# Nanobody swaps against an Actinomycetota thioredoxin family protein

The nanobody covered a patch of helix and neighbouring loop on a thioredoxin family protein from Actinomycetota, where methionines lay beside positively charged side chains. All structures and effects here came from computation, and none was measured in an experiment.

Target sequence: MHEVTKDNFRELVSEGTTLVDMWGPDCTTCLALMPDVERIAEEKQDVKVVTLEAPKARRLCMELKVMGLPAFLLFRDGEEVSRLAGPSLSAPALQEWLDENLKEVS

Starting nanobody (VHH): QVQLQESGGGLVQAGGSLRLSCKASGITLSDLLVTWYRQAPGKERELVALIDEDDDINTVDSVKGRFTISRDNVQNTVYLEMNNLKPEDTAVYYCNAQKWFGTEQYWGQGTQVTVSS

Folding the sequences together gives this model.
């Protein structure tokens, strides 16, 4: 998994299908989901998985309308096509959401 | 005890103006991210505008240039000034307050805005 910053985010999501894991060090749910995000990154070769530390990128988060964590954004060729967010996200919910949205892309 | 109270809604003709207020007690809005949402009948709640503790603002494209969010720290109140109102702006408008990336959110009860043609 690649960590991205506010400075390279737009370039890194510009081409192909990218799953963005928005996280923060004080977000317990974000940290608990990280092993599942790593597993997804290893299993799905046609999806680039990147992480963004949201508190370090507040201006970008305001542009993306990401005010709370955890949040997962799915980009296709530089455009957001779906998102999953909420304080109580589970690994099964993440997997189901991603699988559903990847049907339309692959 | 934290409370957010919206007011200023009502019935207005198309092209008219309204100013919504979100007044807080038990919490200081100048330290928070404050967001106006709206929900029309049969639709999902949608973000309209937000202002954070540094006075950084985002307003959605559908209302940009017509709606202005602002804050009055003395009154502990955030406003949504709505100009050139259209029937599609008809909704219940809600105020939300939270810390950036926090899990705790505070909501008002909503105020109805109805725009007649």
């Amino acid at each position: 998994m690649h960590e991205v910053t506010k400075d390279n985010f737009r370039e890194l999501v510009s081409e192909g299908t990218t799953l963005v894991d928005m996280w923060g060090p004080d977000c317990t749910t974000c940290l608990a989901l990280m092993p599942d995000v790593e597993r997804i990154a290893e299993e799905k070769q046609d999806v680039k998985v990147v992480t963004l530390e949201a508190p370090k990128a507040r201006r970008l988060c305001m542009e993306l309308k990401v005010m709370g964590l955890p949040a997962f954004l799915l980009f296709r060729d530089g455009e957001e096509v779906s998102r999953l967010a909420g304080p109580s996200l589970s690994a099964p919910a993440l997997q189901e959401w991603l699988d559903e949205n990847l049907k339309e892309v692959s | 005890q934290v409370q957010l109270q919206e007011s200023g809604g009502g019935l207005v003709q198309a092209g008219g103006s309204l100013r919504l207020s979100c007044k807080a007690s038990g919490i200081t809005l100048s330290d928070l991210l404050v967001t106006w949402y709206r929900q029309a009948p049969g639709k999902e709640r949608e973000l309209v505008a937000l202002i954070d503790e540094d006075d950084d603002i985002n307003t959605v494209d559908s209302v940009k240039g017509r709606f202005t969010i602002s804050r009055d720290n003395v009154q502990n109140t955030v406003y949504l000034e709505m100009n050139n109102l259209k029937p599609e702006d008809t909704a219940v408008y809600y105020c939300n307050a939270q810390k950036w990336f926090g899990t705790e959110q505070y909501w008002g009860q909503g105020t109805q805005v109805t725009v007649s043609s």

Residues are numbered sequentially along each chain, without an antibody numbering scheme. At the start, the binder's CDR2 faced target R58, R59 and M62, while its CDR3 lay across the target from A54 to L69. Binder L33 and framework L47 also reached target M67. Each trial was compared with the parent, the best design up to that point.

## Trial 1: Q98R

Q98R was predicted to improve binding, and it was kept. In CDR3, the glutamine had hydrogen-bonded to the backbone of target M67, whereas the arginine rested against that residue. Its long aliphatic stem may have suited the methionine well enough to outweigh the lost bond.

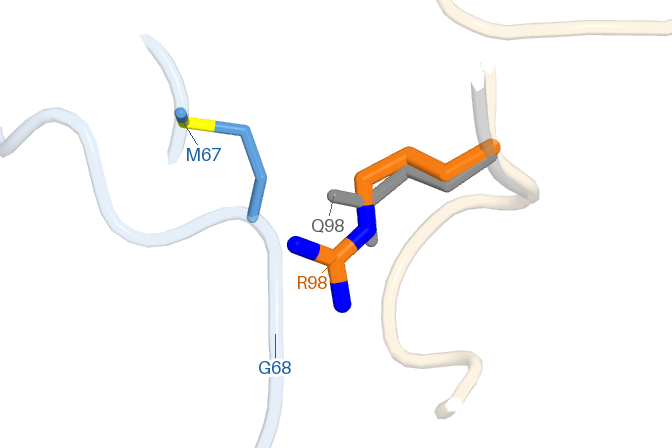
Q98R beside target M67 and G68, with the old side chain gray, the new one orange and target residues blue. Only one of the repeated predictions is pictured each time, with dashes for its possible hydrogen bonds; the text counts only contacts that most of the models share.

## Trial 2: L50I/D55G

Computed binding went up with L50I/D55G, and both CDR2 swaps entered the parent. Isoleucine met target M62 and M67 just as leucine had, and position 55 had no lasting target contact before or after. The contacts therefore did not explain the gain or assign it to either swap.

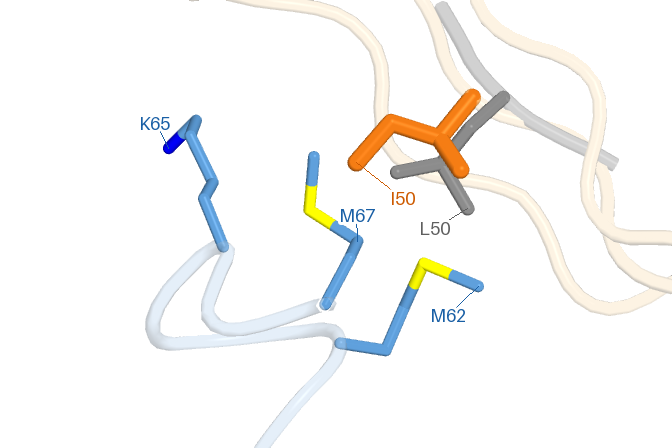
L50I with target M62, K65 and M67.

## Trial 3: D52S/D56N

With D52S/D56N, predicted binding was reduced. Binder D52 had formed a salt bridge with target R58 and leaned on M62, but serine only grazed M62. Position 56 stayed in marginal contact with target R59 and M62, and binder D54 lost its own bridge to R58. Removing negative charge beside the target's arginines probably caused the decline.

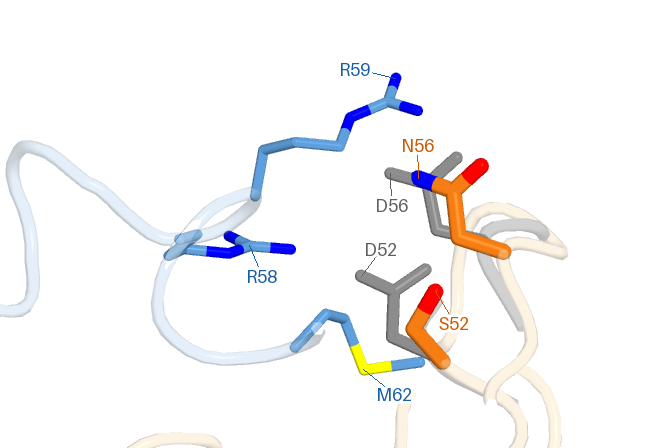
D52S/D56N near target R58, R59 and M62.

## Trial 4: R98K/F101W

R98K/F101W was predicted to impair binding severely. Lysine traded the arginine's packing against target M67 for a hydrogen bond to its backbone. At the CDR3 tip, tryptophan kept most of the phenylalanine's contacts but touched target G68 in place of R58. The larger ring may have fitted poorly, although either swap could have been responsible.

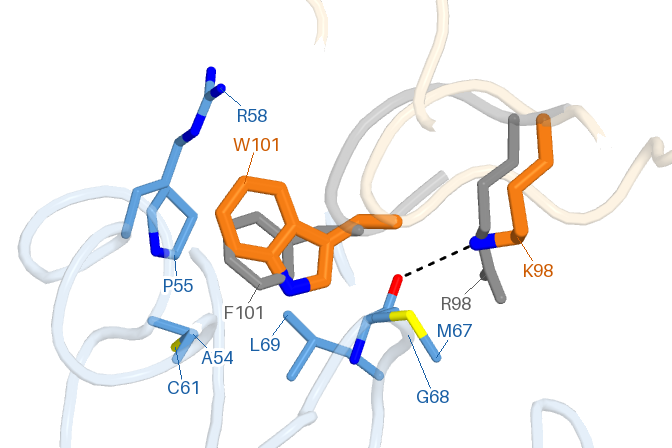
R98K/F101W with target A54, P55, R58, C61 and M67 to L69.

## Trial 5: I50P/D56M

Computed binding went down with I50P/D56M. Proline still met both target methionines, M56 settled against target R58, R59 and M62, and binder N58 gained a hydrogen bond to the backbone of target E63. However, binder R98 and F101 lost their hold on target M67, including F101's backbone hydrogen bond. The additions in CDR2 apparently could not make up for the losses in CDR3.

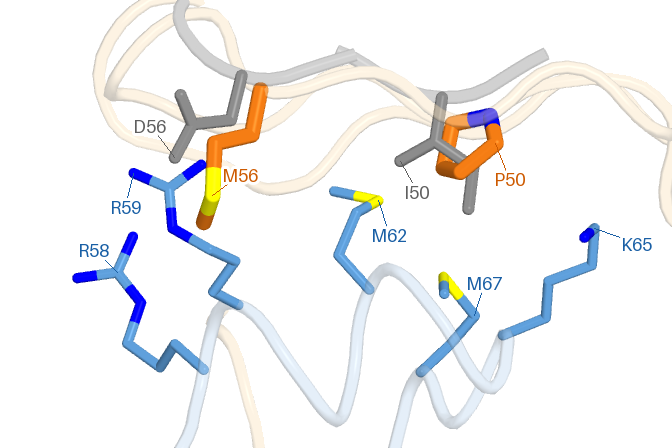
I50P/D56M with target R58, R59, M62, K65 and M67.

## Trial 6: V34M/N58L

Predicted binding was improved by V34M/N58L, and the pair was carried forward. Binder N58 had touched target M62 and hydrogen-bonded to its backbone. Leucine gave up that bond but spanned M62 and K65, plausibly a good match for their hydrocarbon portions. Nearby, binder D56 drew against target R59 and M62, and the backbone of binder I57 hydrogen-bonded to R59. Position 34 in CDR1 made no stable target contact, but an indirect contribution remained possible.

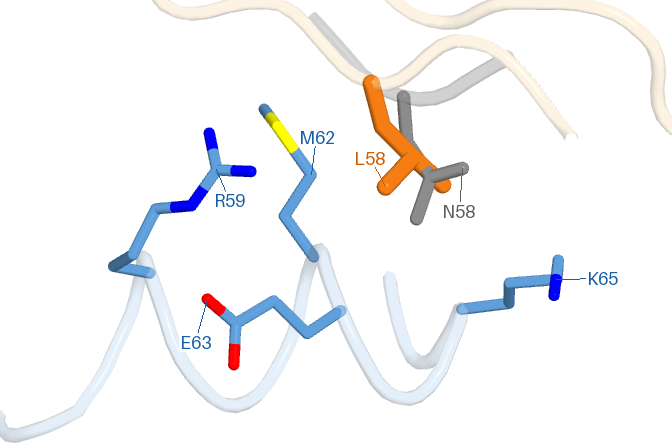
N58L among target R59, M62, E63 and K65.

## Trial 7: L33Y/R98L

L33Y/R98L sent computed binding sharply down. Both original side chains had lain against target M67, so the swaps changed its surroundings from CDR1 and CDR3 at once. The variant could not be placed reliably on the target, which left no new contacts to interpret.

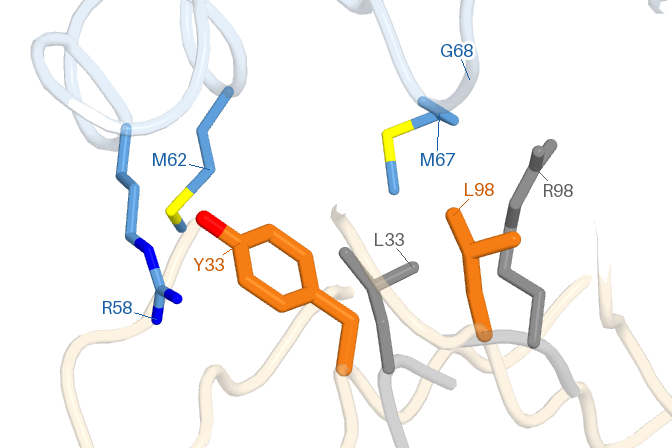
L33Y/R98L with target R58, M62, M67 and G68.

## Trial 8: L58W/R98A

For L58W/R98A, predicted binding was greatly reduced. Tryptophan reached the same target residues as leucine, M62 and K65, while binder D56 stopped packing against target R59. Alanine was too short to maintain the contact with target M67. That loss may have mattered, as may the extra bulk in CDR2.

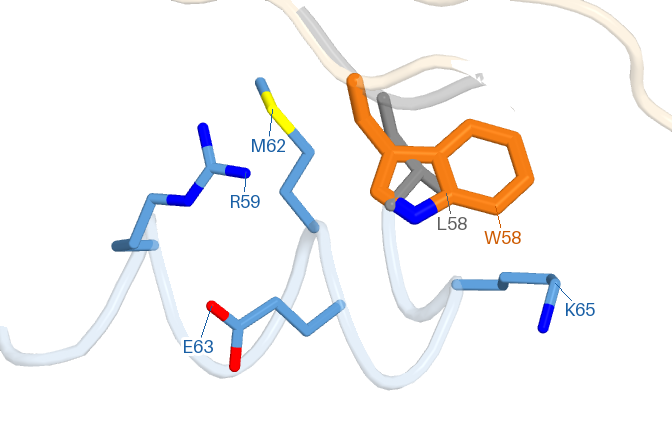
L58W with target R59, M62, E63 and K65.

## Trial 9: D54E/I57T

D54E/I57T left predicted binding essentially unchanged, and the parent was retained. Glutamate preserved the salt bridge to target R58, and threonine preserved the hydrogen bond to target R59. The tolerance made chemical sense, since position 54 kept its charge and position 57 bonded through its backbone.

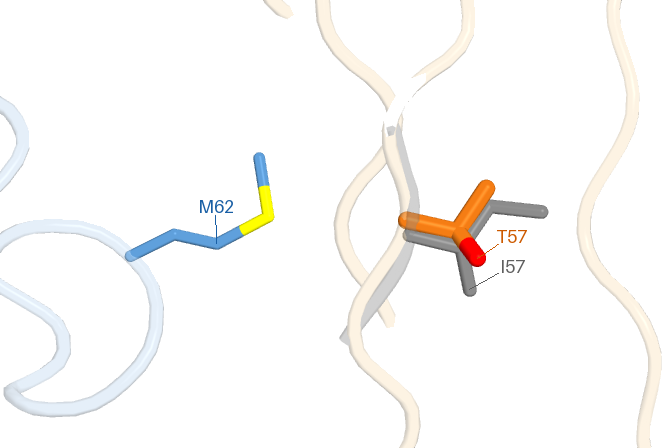
I57T near target M62.

## Trial 10: L33F

On its own, L33F was predicted to impair binding substantially. Phenylalanine still touched target M67, but binder I50 no longer did. Binder L58 moved from target K65 to E63, and binder T103 came away from target P87. The ring seemed too bulky for this spot, unsettling contacts well beyond its own.

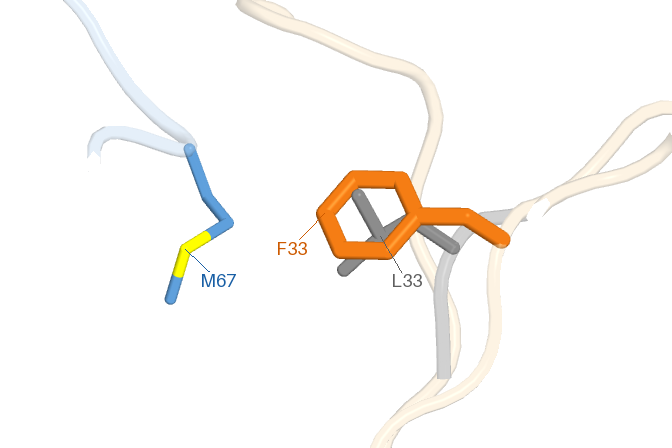
L33F beside target M67.

## Trial 11: L58Y/F101Y

Computed binding went down steeply with L58Y/F101Y. Binder Y58 lay against target M62 and E63, leaving K65. Binder Y101 added a hydrogen bond to the backbone of target A54 and kept the backbone bond with M67, but stopped packing against that methionine. Binder D56 also lost target M62 and R59, salt bridge included. The new hydrogen bond appeared to be poor compensation.

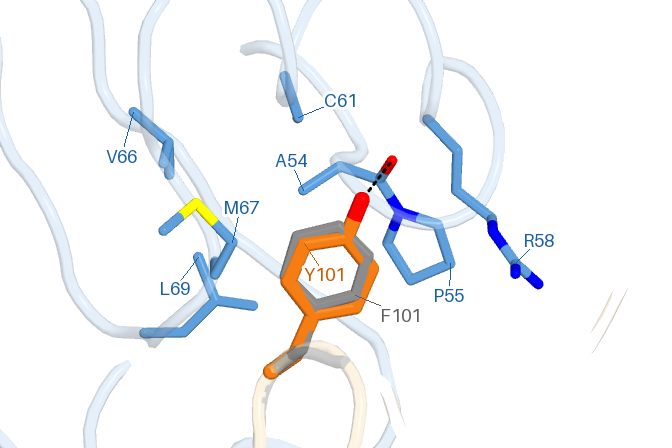
F101Y with target A54, P55, R58, C61, V66, M67 and L69.

## Trial 12: W100G

Predicted binding was heavily reduced by W100G alone. This CDR3 tryptophan had covered target R58, C61, M62 and M67, whereas glycine only brushed R58 and M67. Binder L33 and D52 came to rest against target R58, but the salt bridges from D52 and D54 disappeared, as did binder L47's contact with target K65. The indole probably both buried nonpolar surface and held R58 in place for the acids.

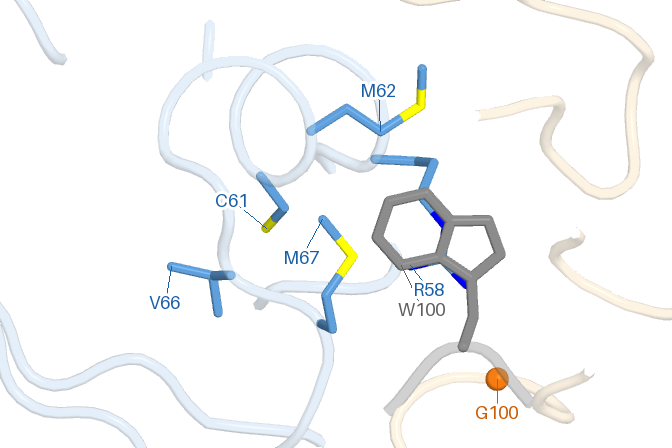
W100G with target R58, C61, M62, V66 and M67.

## Trial 13: I50D/I57Y

I50D/I57Y was predicted to impair binding greatly. In the parent, I50 had sat against target M62 and M67, and the I57 backbone had bonded to target R59. No dependable binding arrangement emerged for the variant. Placing a charge against the methionines was a plausible cause, though the tyrosine could have contributed.

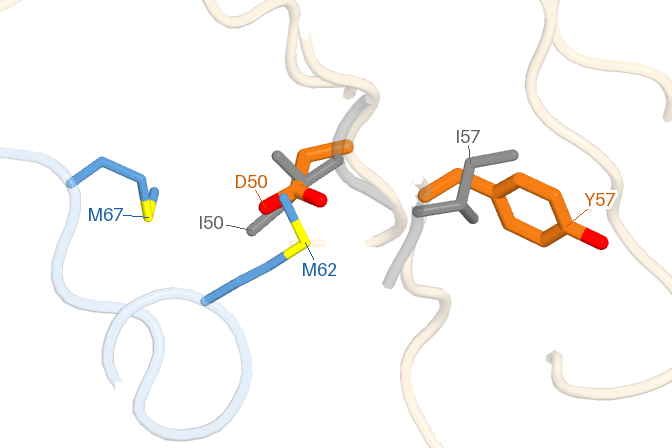
I50D/I57Y laid onto the parent's pose, with target M62 and M67.

## Trial 14: E53W/F101W

With E53W/F101W, computed binding went far down. Binder W53 leaned on target R58 but could not replace the glutamate's salt bridge. Binder W101 lost both its packing and its backbone bond with target M67. Binder R98 and W100 found hydrogen bonds to the backbone of target M67 and V66, respectively, yet binder L33, D56 and L58 each shed a contact. As in trial 4, a second swap obscured the cost of F101W itself.

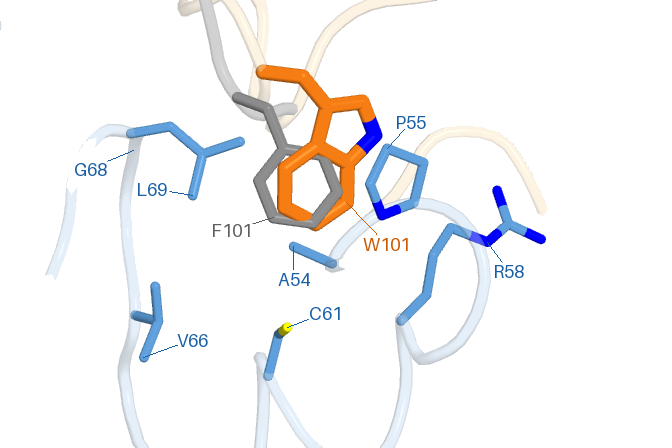
F101W with target A54, P55, R58, C61, V66, G68 and L69.

## Trial 15: I50D

I50D by itself greatly reduced predicted binding. The aspartate left target M62 and M67 for a salt bridge with R59, and the binder shifted on the target. Binder L33 moved from target M67 to R58 and R59, and the D52 bridge to R58 broke. This suggested that the original placement relied on a nonpolar side chain here, and that I50D could have sufficed for the decline in trial 13.

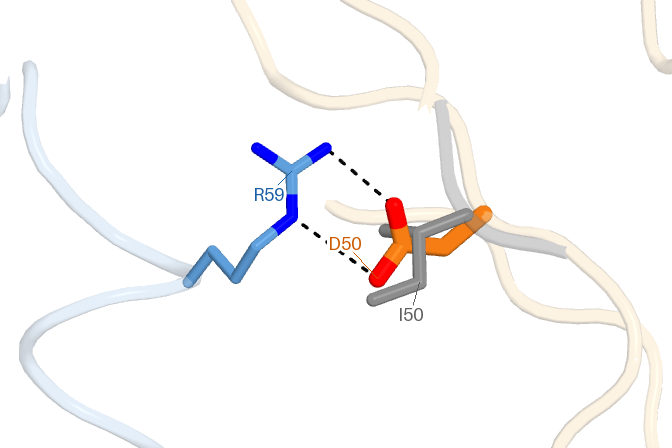
I50D near target R59, with the parent laid onto the new pose.

## Trial 16: T35F/R98N

A large drop in computed binding followed T35F/R98N. In CDR1, threonine had only skimmed target M67, and phenylalanine made fuller contact. Asparagine, however, did not hold on to the target, while binder D56 and L58 stopped packing against target R59 and K65, respectively. Either crowding by the ring or the shorter side chain at 98 could have been the cause.

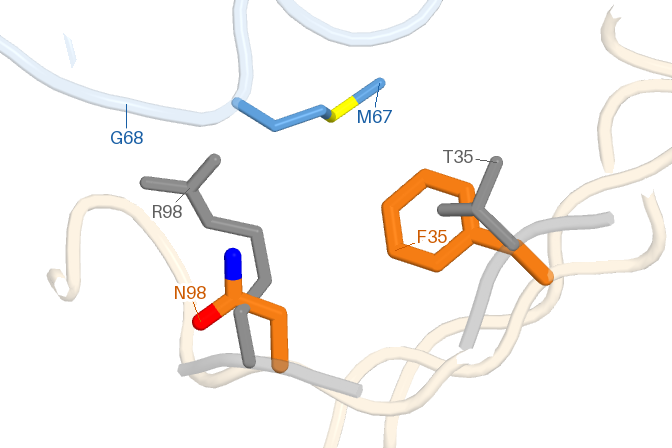
T35F/R98N with target M67 and G68.

## Trial 17: I50H/R98Q

I50H/R98Q was predicted to impair binding markedly. Histidine stayed against target M62 and M67, and the restored glutamine again hydrogen-bonded to the M67 backbone. Binder L47 lost target K65, and binder D56 lost target R59. Reversing the favorable swap of trial 1 probably contributed, and the polar ring may have suited the methionines less than isoleucine did.

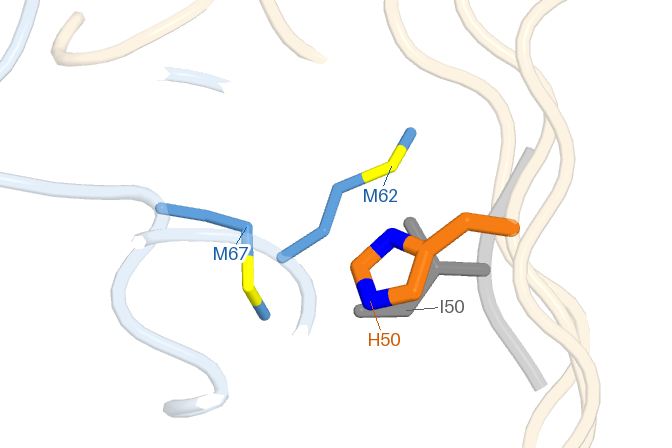
I50H against target M62 and M67.

## Trial 18: I50R/L58V

Predicted binding was much reduced with I50R/L58V. Arginine still touched target M62 and M67, but brought positive charge to an already basic patch. The shorter valine kept M62 without reaching target K65. Binder L47 also lost K65, D52 lost its bridge to target R58, and D56 left M62. Charge and lost reach were both plausible causes.

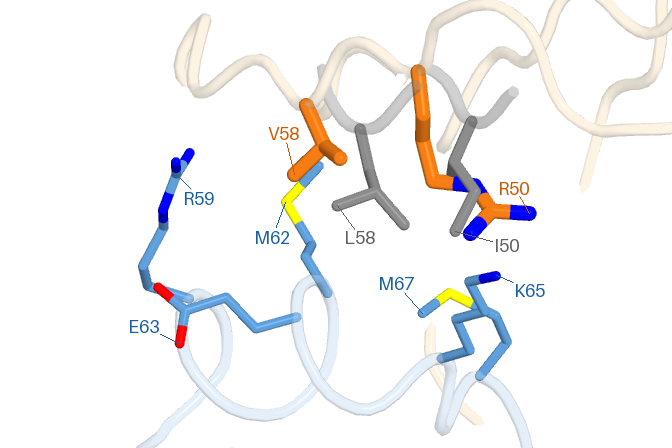
I50R/L58V with target R59, M62, E63, K65 and M67.

## What the predictions favor

The best design came from trial 6 and carried V34M/L50I/D55G/N58L/Q98R. Its predicted binding was greatly improved over the start, and its interface was modelled with confidence.

Final sequence: QVQLQESGGGLVQAGGSLRLSCKASGITLSDLLMTWYRQAPGKERELVAIIDEDGDILTVDSVKGRFTISRDNVQNTVYLEMNNLKPEDTAVYYCNARKWFGTEQYWGQGTQVTVSS

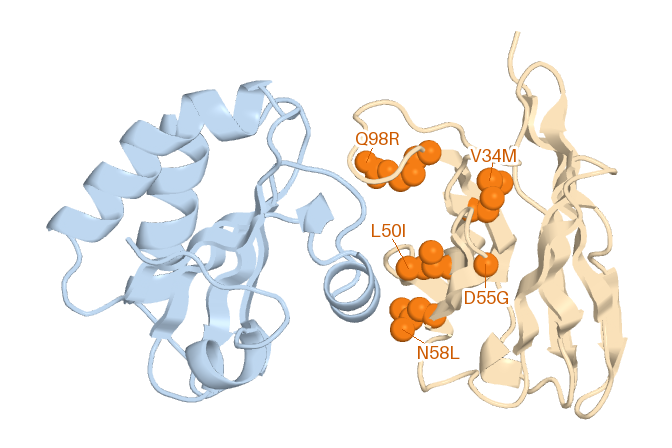
The final complex, with the target pale blue, the binder pale orange and side chains that differ from the start as orange spheres.

The predictions favored a close, largely nonpolar fit around target M62 and M67. On the binder, that meant aliphatic side chains at 33, 50 and 58, arginine at 98, tryptophan at 100 and phenylalanine at 101, whose backbone also bonded to target M67. Beside this core, acids at binder 52, 53 and 54 paired with target R58, and D56 paired with R59. Conservative swaps at 54 and 57 were tolerated together.

The clearest things to avoid, each tested alone, were a phenylalanine ring at 33, negative charge at 50 and loss of the indole at 100. Larger aromatics at 58 or 101, replacement of R98 and removal of CDR2 acids also fared poorly, although only in paired swaps. New hydrogen bonds or salt bridges did not rescue predicted binding when packing around the target's methionines was lost.